# Editing an antibody Fv against a DUF5675 domain-containing protein

Target, a DUF5675 domain-containing protein from Planctomycetota: MAAVTKNYRVDGRDDYTLTYQKKWNGTYEIHCSRHPHNPQSRSMNDCHLGSDGKVCVASGKEPRSLDKAKAIGMAFAEGYSHYVRTGIFPNGAKRVNV

Starting antibody Fv: VH: QVQLVQSGAEVKKPGSSVKVSCKASGGTSLTSRFSWVRQAPGQGLEWMGWIIPVIGQINYAQKFQGRVIITADESSNTAYMELNSLKSEDTAVYYCAKTSRLIEDLDTGQKYYYSIIWGQGTMVTVSS VL: DIVLTQTPLSLPVSLGDQASISCRSSQSLDYDNGYTYLHWYLQKPGQSPKLLIYKVSNRTSGVPDRFSGSGSGTDFTLKISRVEAEDLGVYFCSQDYSLPSITFGAGTKLELK

Here is the predicted structure of the unmutated complex.
Amino acid sequence: MAAVTKNYRVDGRDDYTLTYQKKWNGTYEIHCSRHPHNPQSRSMNDCHLGSDGKVCVASGKEPRSLDKAKAIGMAFAEGYSHYVRTGIFPNGAKRVNV
Amino acid sequence: QVQLVQSGAEVKKPGSSVKVSCKASGGTSLTSRFSWVRQAPGQGLEWMGWIIPVIGQINYAQKFQGRVIITADESSNTAYMELNSLKSEDTAVYYCAKTSRLIEDLDTGQKYYYSIIWGQGTMVTVSS
Amino acid sequence: DIVLTQTPLSLPVSLGDQASISCRSSQSLDYDNGYTYLHWYLQKPGQSPKLLIYKVSNRTSGVPDRFSGSGSGTDFTLKISRVEAEDLGVYFCSQDYSLPSITFGAGTKLELK
């Protein structure tokens, strides 16, 4: 299965390593193996990151292209960097409600 | 260059609804947050809500909760704001704005600089 | 919600004057990552707002160096070293520290005497 790994820095401070893995059904999963320390709630509904490092994507919104998967990964990184400092993911709502 | 083009001016009666569109062109907008802000004549700016279309996350300002619906169509790179149960005090110019934070791709050196880009505004007039 | 209080609300100037606009926040906008999420916009007559300065002191592309921002905590200042005709309009401060909430100051009108 094809996988692409990318490294990002948000706001010149927070480093992320995201792996975009294409699944047999044509969708991509996004796995985050490096991220800033999270002193807030680690509940997936609050931080949008599973305990296994999988980035949470709303049901039915799973990306079917690498470009869209990368867009989601970057949006996650931006939101997570804010969340670890404020306790507020940009939406403020639980991911399951998107 | 990224541009935001909004739908044209509208005149509405009290109690009706309005839906304003905001089309982004000239770049990848899927990672961006689209915010809706209004400005009544001679008044300041009032935030209404935002959406991050790529992940489907939405937040509404408390004042507009229950009256505003913000959506996006990823295939057309267009965000929408619908305001229901219009009153005369809803007469305003409605702006969309696209924001991003600084993100650096450490593998290529590409930088996505902090930016906020505003649409041209859509005048909505609510009168009998 | 965070309240931003701008002073003055009107600032009459002559071209070439130095101008100074204050924005005070109801709570600290400083963040433990070393960033402060206070921004400045200019809205010229008949136009949409345009971002001048983000995160206190960073000029956006194309903004002349006669514009400078400073401050920390609750007190922030925008300065124009030599006012030009193109600088006239209404200046707003804004914060997005307390996401999802975004707030704006009431504005400062920079106008000719």

The site spanned a target strand running through K6 to R9, the loop at D11, and a helical surface including K68, A71, I72, M74, E78, H82 and R85. CDR-H3 of the heavy chain (HC) paired with the strand, CDR-H1 and CDR-H2 met the helical surface, and the light chain (LC) lay near D11, R13, H82 and R85.

Binder residues are labelled HC or LC, and all others belong to the target. Numbering is sequential along each chain. All structures and outcomes here are model predictions, untested by experiment. Each design was built on, and compared with, the best so far, called the working design.

1. The first design changed HC T to S at position 31, HC R to G at 101 and LC N to D at 33. HC T31 had rested against A71 and M74, HC R101 had a salt bridge to E78, and LC N33 had contacted R13. Predicted binding was about the same, so the starting Fv stayed. These contacts faded as the binder repositioned, but new hydrogen bonds to N97 and V98 may have compensated.

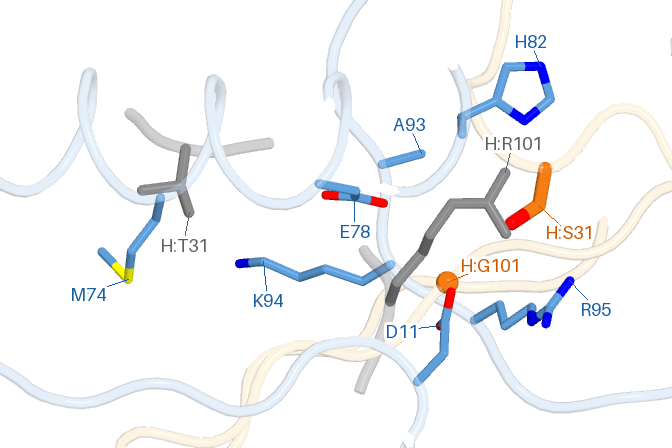
HC R101G and T31S near D11, M74 and E78, with old side chains gray, new ones orange and target residues blue. Here and below, any dashes link polar atoms that lie close in one sampled model; the text goes by what most predictions agree on, which may be fewer bonds.

2. HC T to I at position 31 came with HC V to R at 54, where valine had touched A71 and I72. No real change in affinity was expected, and neither edit was kept. In an altered orientation, HC I31 reached A75 and E78 and HC R54 met V98, while salt bridges to K68 and R85 disappeared. Gains and losses probably balanced.

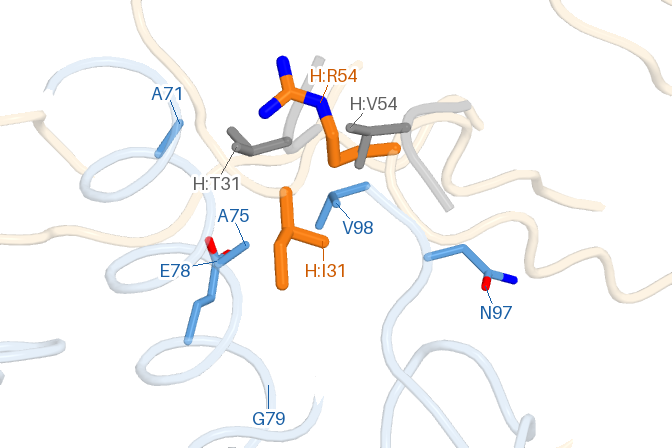
HC T31I and V54R near A75, E78 and V98, with the old binder laid onto the new pose.

3. HC T to I at position 31 was next paired with LC P to L at 100, whose proline had only grazed I88. Predicted binding held level, and the pair was dropped. LC L100 settled against I88 but HC I31 found no lasting partner, apparently trading one hydrophobic contact for another.

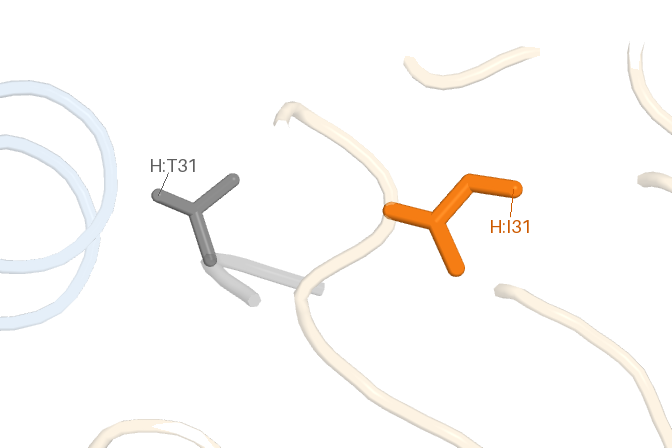
HC T31I, with the old binder laid onto the new pose and no target residue close enough to draw.

4. The edits were HC Q to L at position 57 and LC Y to Q at 97. HC Q57 had hydrogen-bonded to H48 and touched F89 and N91, while LC Y97 had brushed H82. The working design stayed, with predicted affinity essentially unchanged. Both replacements made only faint contact, suggesting that the H48 bond was dispensable.

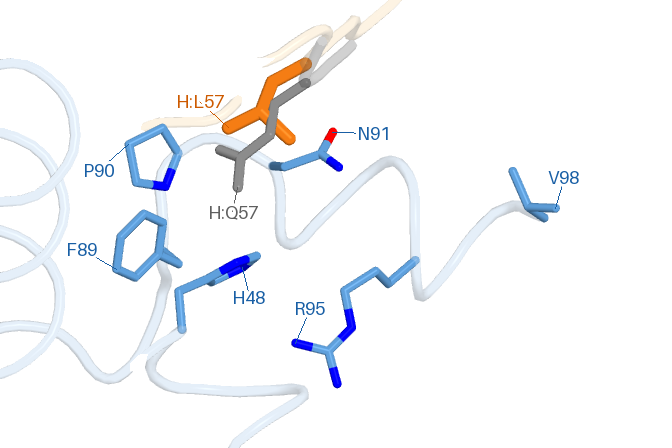
HC Q57L near H48, F89, P90 and N91.

5. HC Q to E at position 57 accompanied LC D to N at 32, removing an aspartate that had bonded to R13 and formed a salt bridge with R85. Predicted binding was again similar, and the edits were discarded. The binder moved, and neither new residue held the target. The contacts did not explain why this cost so little.

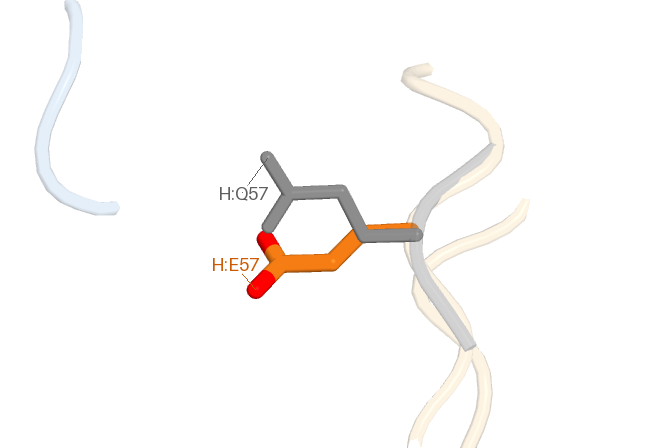
HC Q57E, with the old binder laid onto the new pose and no target residue within drawing range.

6. This design combined HC V to F at position 54, LC K to T at 55 and LC L to R at 99. These residues had contacted A71 and I72, D11, and H82, respectively. Affinity was expected to stay about level, so nothing was retained. HC F54 lay against K68 and I72, and LC R99 still met H82. The LC K55 salt bridge to D11 vanished, so it seemed inessential in this combination.

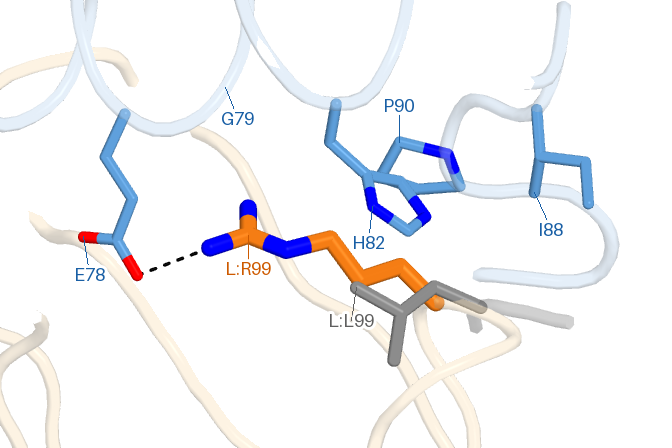
LC L99R near E78, H82 and I88.

7. Three HC edits followed: S to P at position 29, L to E at 102 and E to W at 104. HC S29 had no regular partner, while HC L102 and E104 had made backbone hydrogen bonds with D11 and R9. Predicted binding was stronger, and this became the working design. Both bonds survived, HC W104 added side-chain packing against R9, and HC P29 skimmed A71. An aromatic ring suits arginine's flat, charged group, which may have helped, although no edit was tested alone.

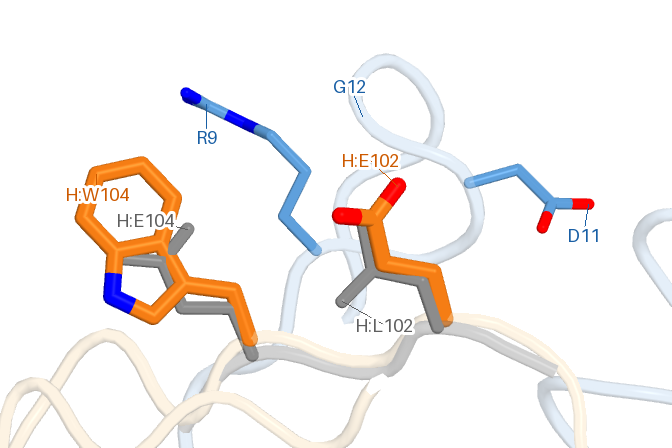
HC E104W and L102E beside R9, D11 and G12.

8. The HC received R to T at position 101, I to E at 103 and D to L at 107. HC R101 had engaged D11 and E78, HC I103 had nestled against Y8 and M74, and HC D107 had bonded to K6 and N7. Predicted binding was far weaker, and the edits were rejected. The complex could not be modelled reliably. Placing charge on a hydrophobic patch and removing it beside K6 were both plausible causes.

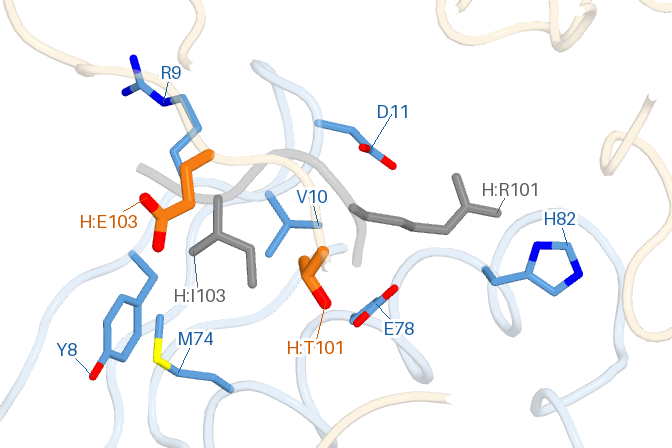
HC R101T and I103E near Y8, D11, M74 and E78, with the variant laid onto the earlier design's pose.

9. HC T to S at position 31 returned, with LC D to R at 32. Neither old residue had a persistent contact in the working design. The pair was expected to enhance affinity and was carried forward. The binder resettled, with HC S31 just reaching A71, A75 and E78, and LC R32 just reaching Q40, V84 and R85. Such light contacts offered no clear explanation for the gain.

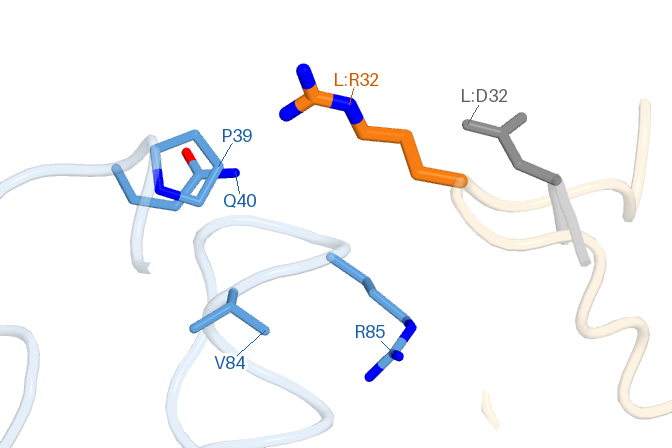
LC D32R near P39, Q40, V84 and R85.

10. HC R to S at position 101 was combined with HC I to L at 103. The arginine had leaned on E78, and the isoleucine on Y8, M74 and E78. These edits were expected to reduce affinity sharply and were not kept. As the binder shifted, HC S101 hydrogen-bonded to E78 and R95, while HC L103 retained Y8 and M74 but lost E78. Isoleucine's branched shape, well suited to strands, may have mattered, though the serine could also have been responsible.

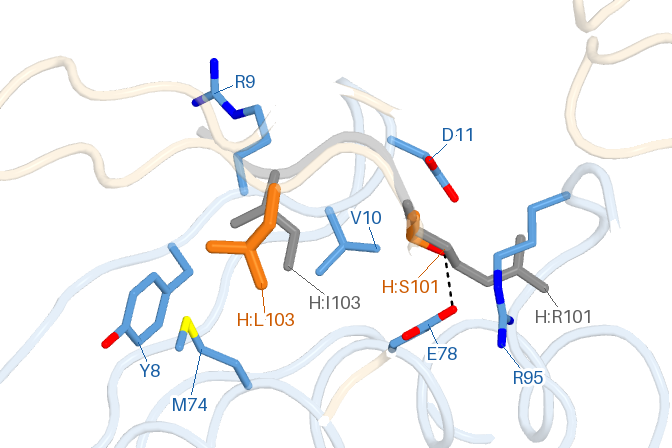
HC I103L and R101S near Y8, M74, E78 and R95.

11. The LC took Y to S at position 97 and L to Y at 99, both formerly against H82, with the tyrosine also hydrogen-bonded to it. Predicted binding hardly moved, and the working design stood. LC S97 scarcely reached H82, while LC Y99 met I88 instead, suggesting that this edge accepted alternative packing.

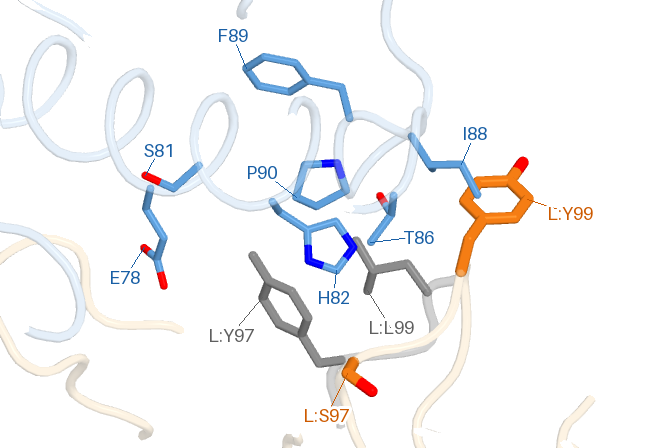
LC L99Y and Y97S near H82, T86 and I88.

12. The HC edits were V to D at position 54, Q to N at 57 and L to V at 106. HC V54 had touched K68, A71 and I72, and HC Q57 had met P90 and N91. HC L106 had bonded to the N7 backbone and lain along N7 to R9. Predicted affinity fell steeply, and the design was abandoned. No dependable binding arrangement emerged. Aspartate may have suited the A71 and I72 patch poorly, or valine may have been too short to cover the strand.

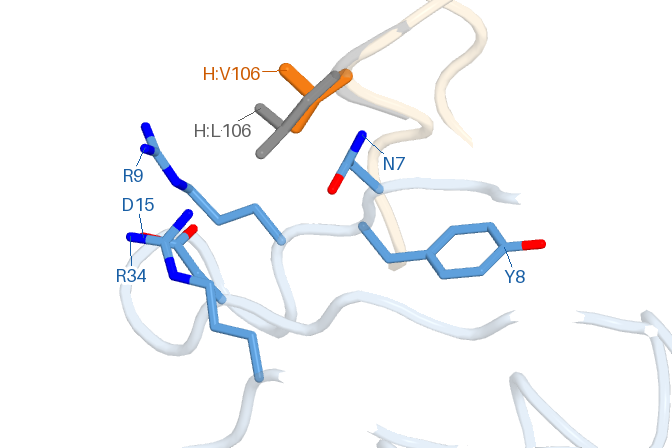
HC L106V near N7, Y8 and R9.

13. This design introduced HC G to D at position 56, LC N to D at 33 and LC G to D at 34. The glycines had no stable contacts, while LC N33 had met R13 and R85. Predicted binding grew stronger, and all three edits joined the working design. HC D56 formed a salt bridge with K61, LC D33 formed one with R85, and LC D34 brushed R13. Matching these basic patches probably helped. LC D33 had made no such bridge in design 1, so context appeared to matter.

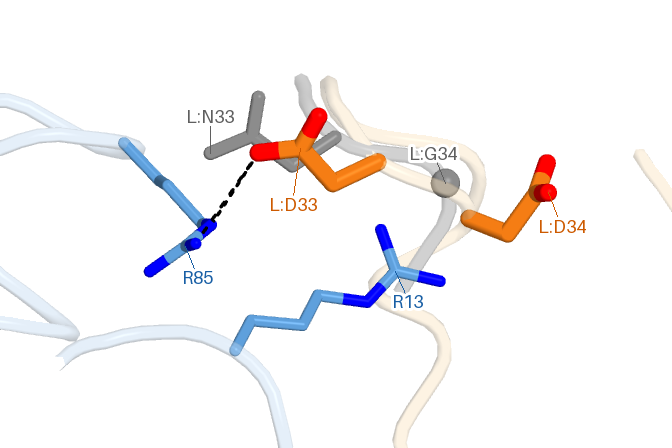
LC N33D and G34D beside R13 and R85.

14. HC W to I at position 104 came with LC D to E at 33. The tryptophan had covered R9 and G12, and the aspartate had engaged R13 and R85. Much weaker binding was predicted, and both edits were dropped. HC I104 kept the backbone bond to R9 but lost the packing, while LC E33 lost the salt bridge and only skimmed R13. Side-chain size and reach seemed important, since neither hydrophobicity nor charge had been removed.

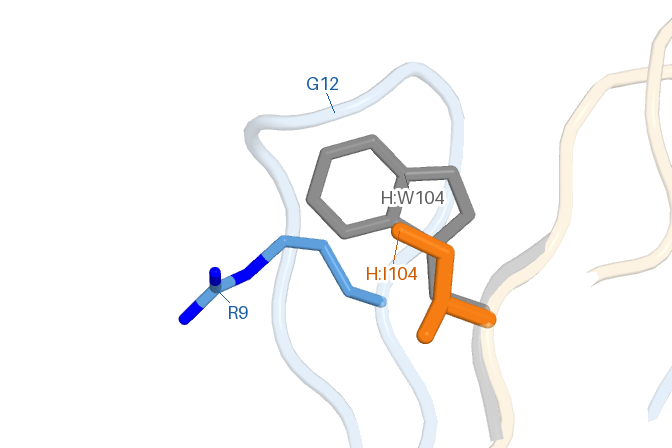
HC W104I beside R9 and G12.

15. HC R to G at position 101 was paired with LC Y to L at 37. The arginine had rested on E78, and the tyrosine had hydrogen-bonded to D11. This pair was expected to enhance affinity and entered the working design. HC G101 bonded to E78 through its backbone, HC E102 gained a bond to G12, and LC L37 grazed H82. Less bulk may have let CDR-H3 settle, although glycine had brought no net gain among the edits of design 1.

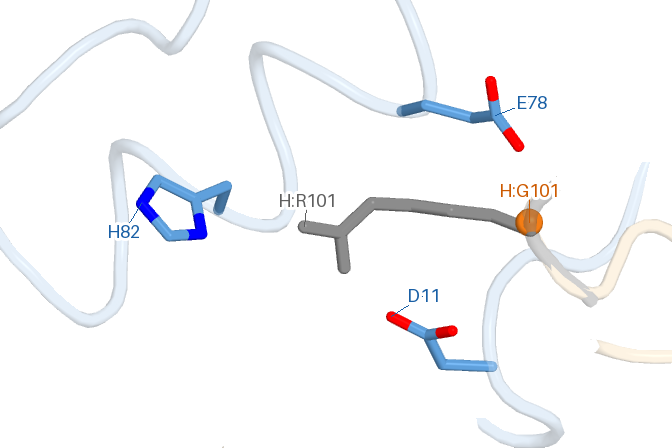
HC R101G near D11, E78 and H82.

16. The HC changed N to F at position 59, D to G at 107 and T to V at 108. HC N59 had lightly touched N91 and G92, and HC T108 had skimmed K6. HC D107 had a salt bridge to K6 and hydrogen bonds to N7. Predicted binding weakened greatly, so the working design stayed. HC G107 lost those bonds, HC F59 found no partner, and HC V108 remained marginal. Losing the aspartate was the likeliest cause, consistent with design 8.

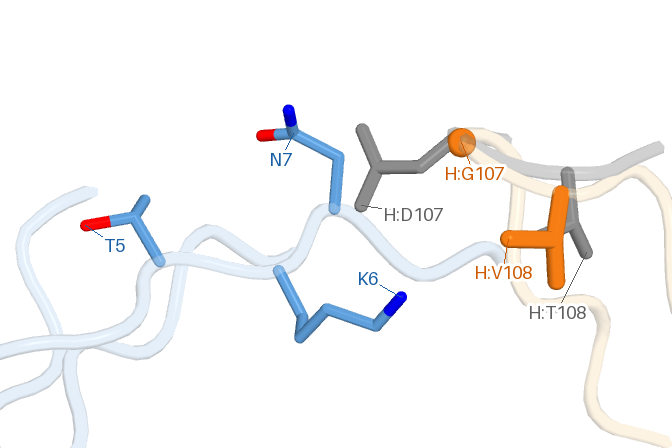
HC D107G and T108V beside T5, K6 and N7.

17. HC L to Q at position 30 accompanied HC L to R at 106. These leucines had lain against M74 and against N7 to R9, respectively. Expected affinity was comparable, and neither edit was adopted. HC Q30 made only glancing contacts, while HC R106 preserved the backbone bond and strand packing. Its new salt bridge to D15 may have been offset by repulsion from R9 and R34.

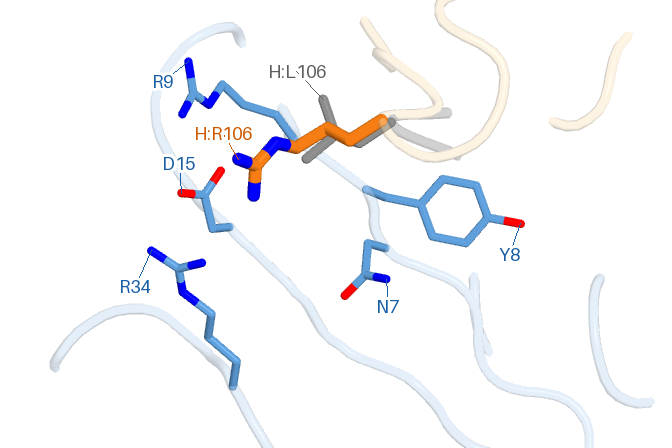
HC L106R near N7, R9, D15 and R34.

18. HC L to K at position 30 was joined by LC S to N at 98, replacing a contact with M74 and a hydrogen bond to H82. Predicted binding showed no clear change, and the working design remained. HC K30 merely brushed A71 and LC N98 had no lasting partner, suggesting that both original contacts were secondary.

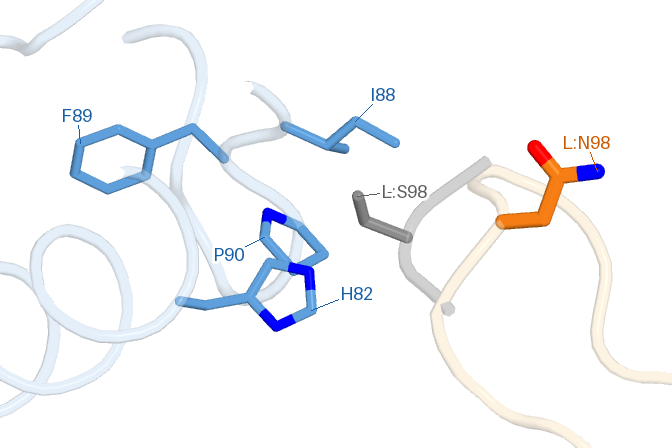
LC S98N near H82, I88 and P90.

Design 15 was the best overall, combining the edits of designs 7, 9, 13 and 15. Its predicted binding was far stronger than that of the starting Fv, and its interface was modelled with confidence.

Final sequence: VH: QVQLVQSGAEVKKPGSSVKVSCKASGGTPLSSRFSWVRQAPGQGLEWMGWIIPVIDQINYAQKFQGRVIITADESSNTAYMELNSLKSEDTAVYYCAKTSGEIWDLDTGQKYYYSIIWGQGTMVTVSS VL: DIVLTQTPLSLPVSLGDQASISCRSSQSLDYRDDYTLLHWYLQKPGQSPKLLIYKVSNRTSGVPDRFSGSGSGTDFTLKISRVEAEDLGVYFCSQDYSLPSITFGAGTKLELK

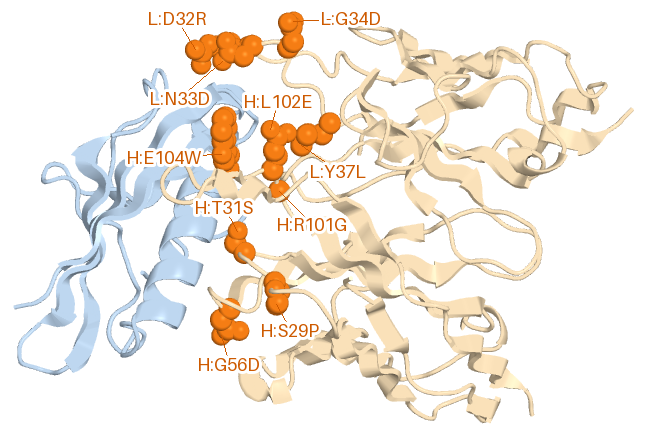
The final complex, with the target pale blue, the binder pale orange and side chains that differ from the start as orange spheres.

Because edits came in groups, preferences at single positions remained inferences. Above all, the predictions favored a CDR-H3 whose backbone paired with N7, R9 and D11 through HC positions 106, 104 and 102. Along that stretch they favored isoleucine at HC 103 against Y8 and M74, a broad aromatic at HC 104 against R9, leucine or a longer side chain at HC 106, and aspartate at HC 107 for K6 and N7. Glycine sufficed at HC 101, where the backbone could reach E78.

Around this core, the predictions favored aspartates at HC 56 and LC 33, facing K61 and R85, and a small polar residue at HC 31 beside E78. HC 30 and LC 97 to 100 tolerated substitutions. They argued against combinations that replaced HC I103 or D107, put aspartate at HC 54 while shortening HC 106, or shrank HC W104 while lengthening LC D33.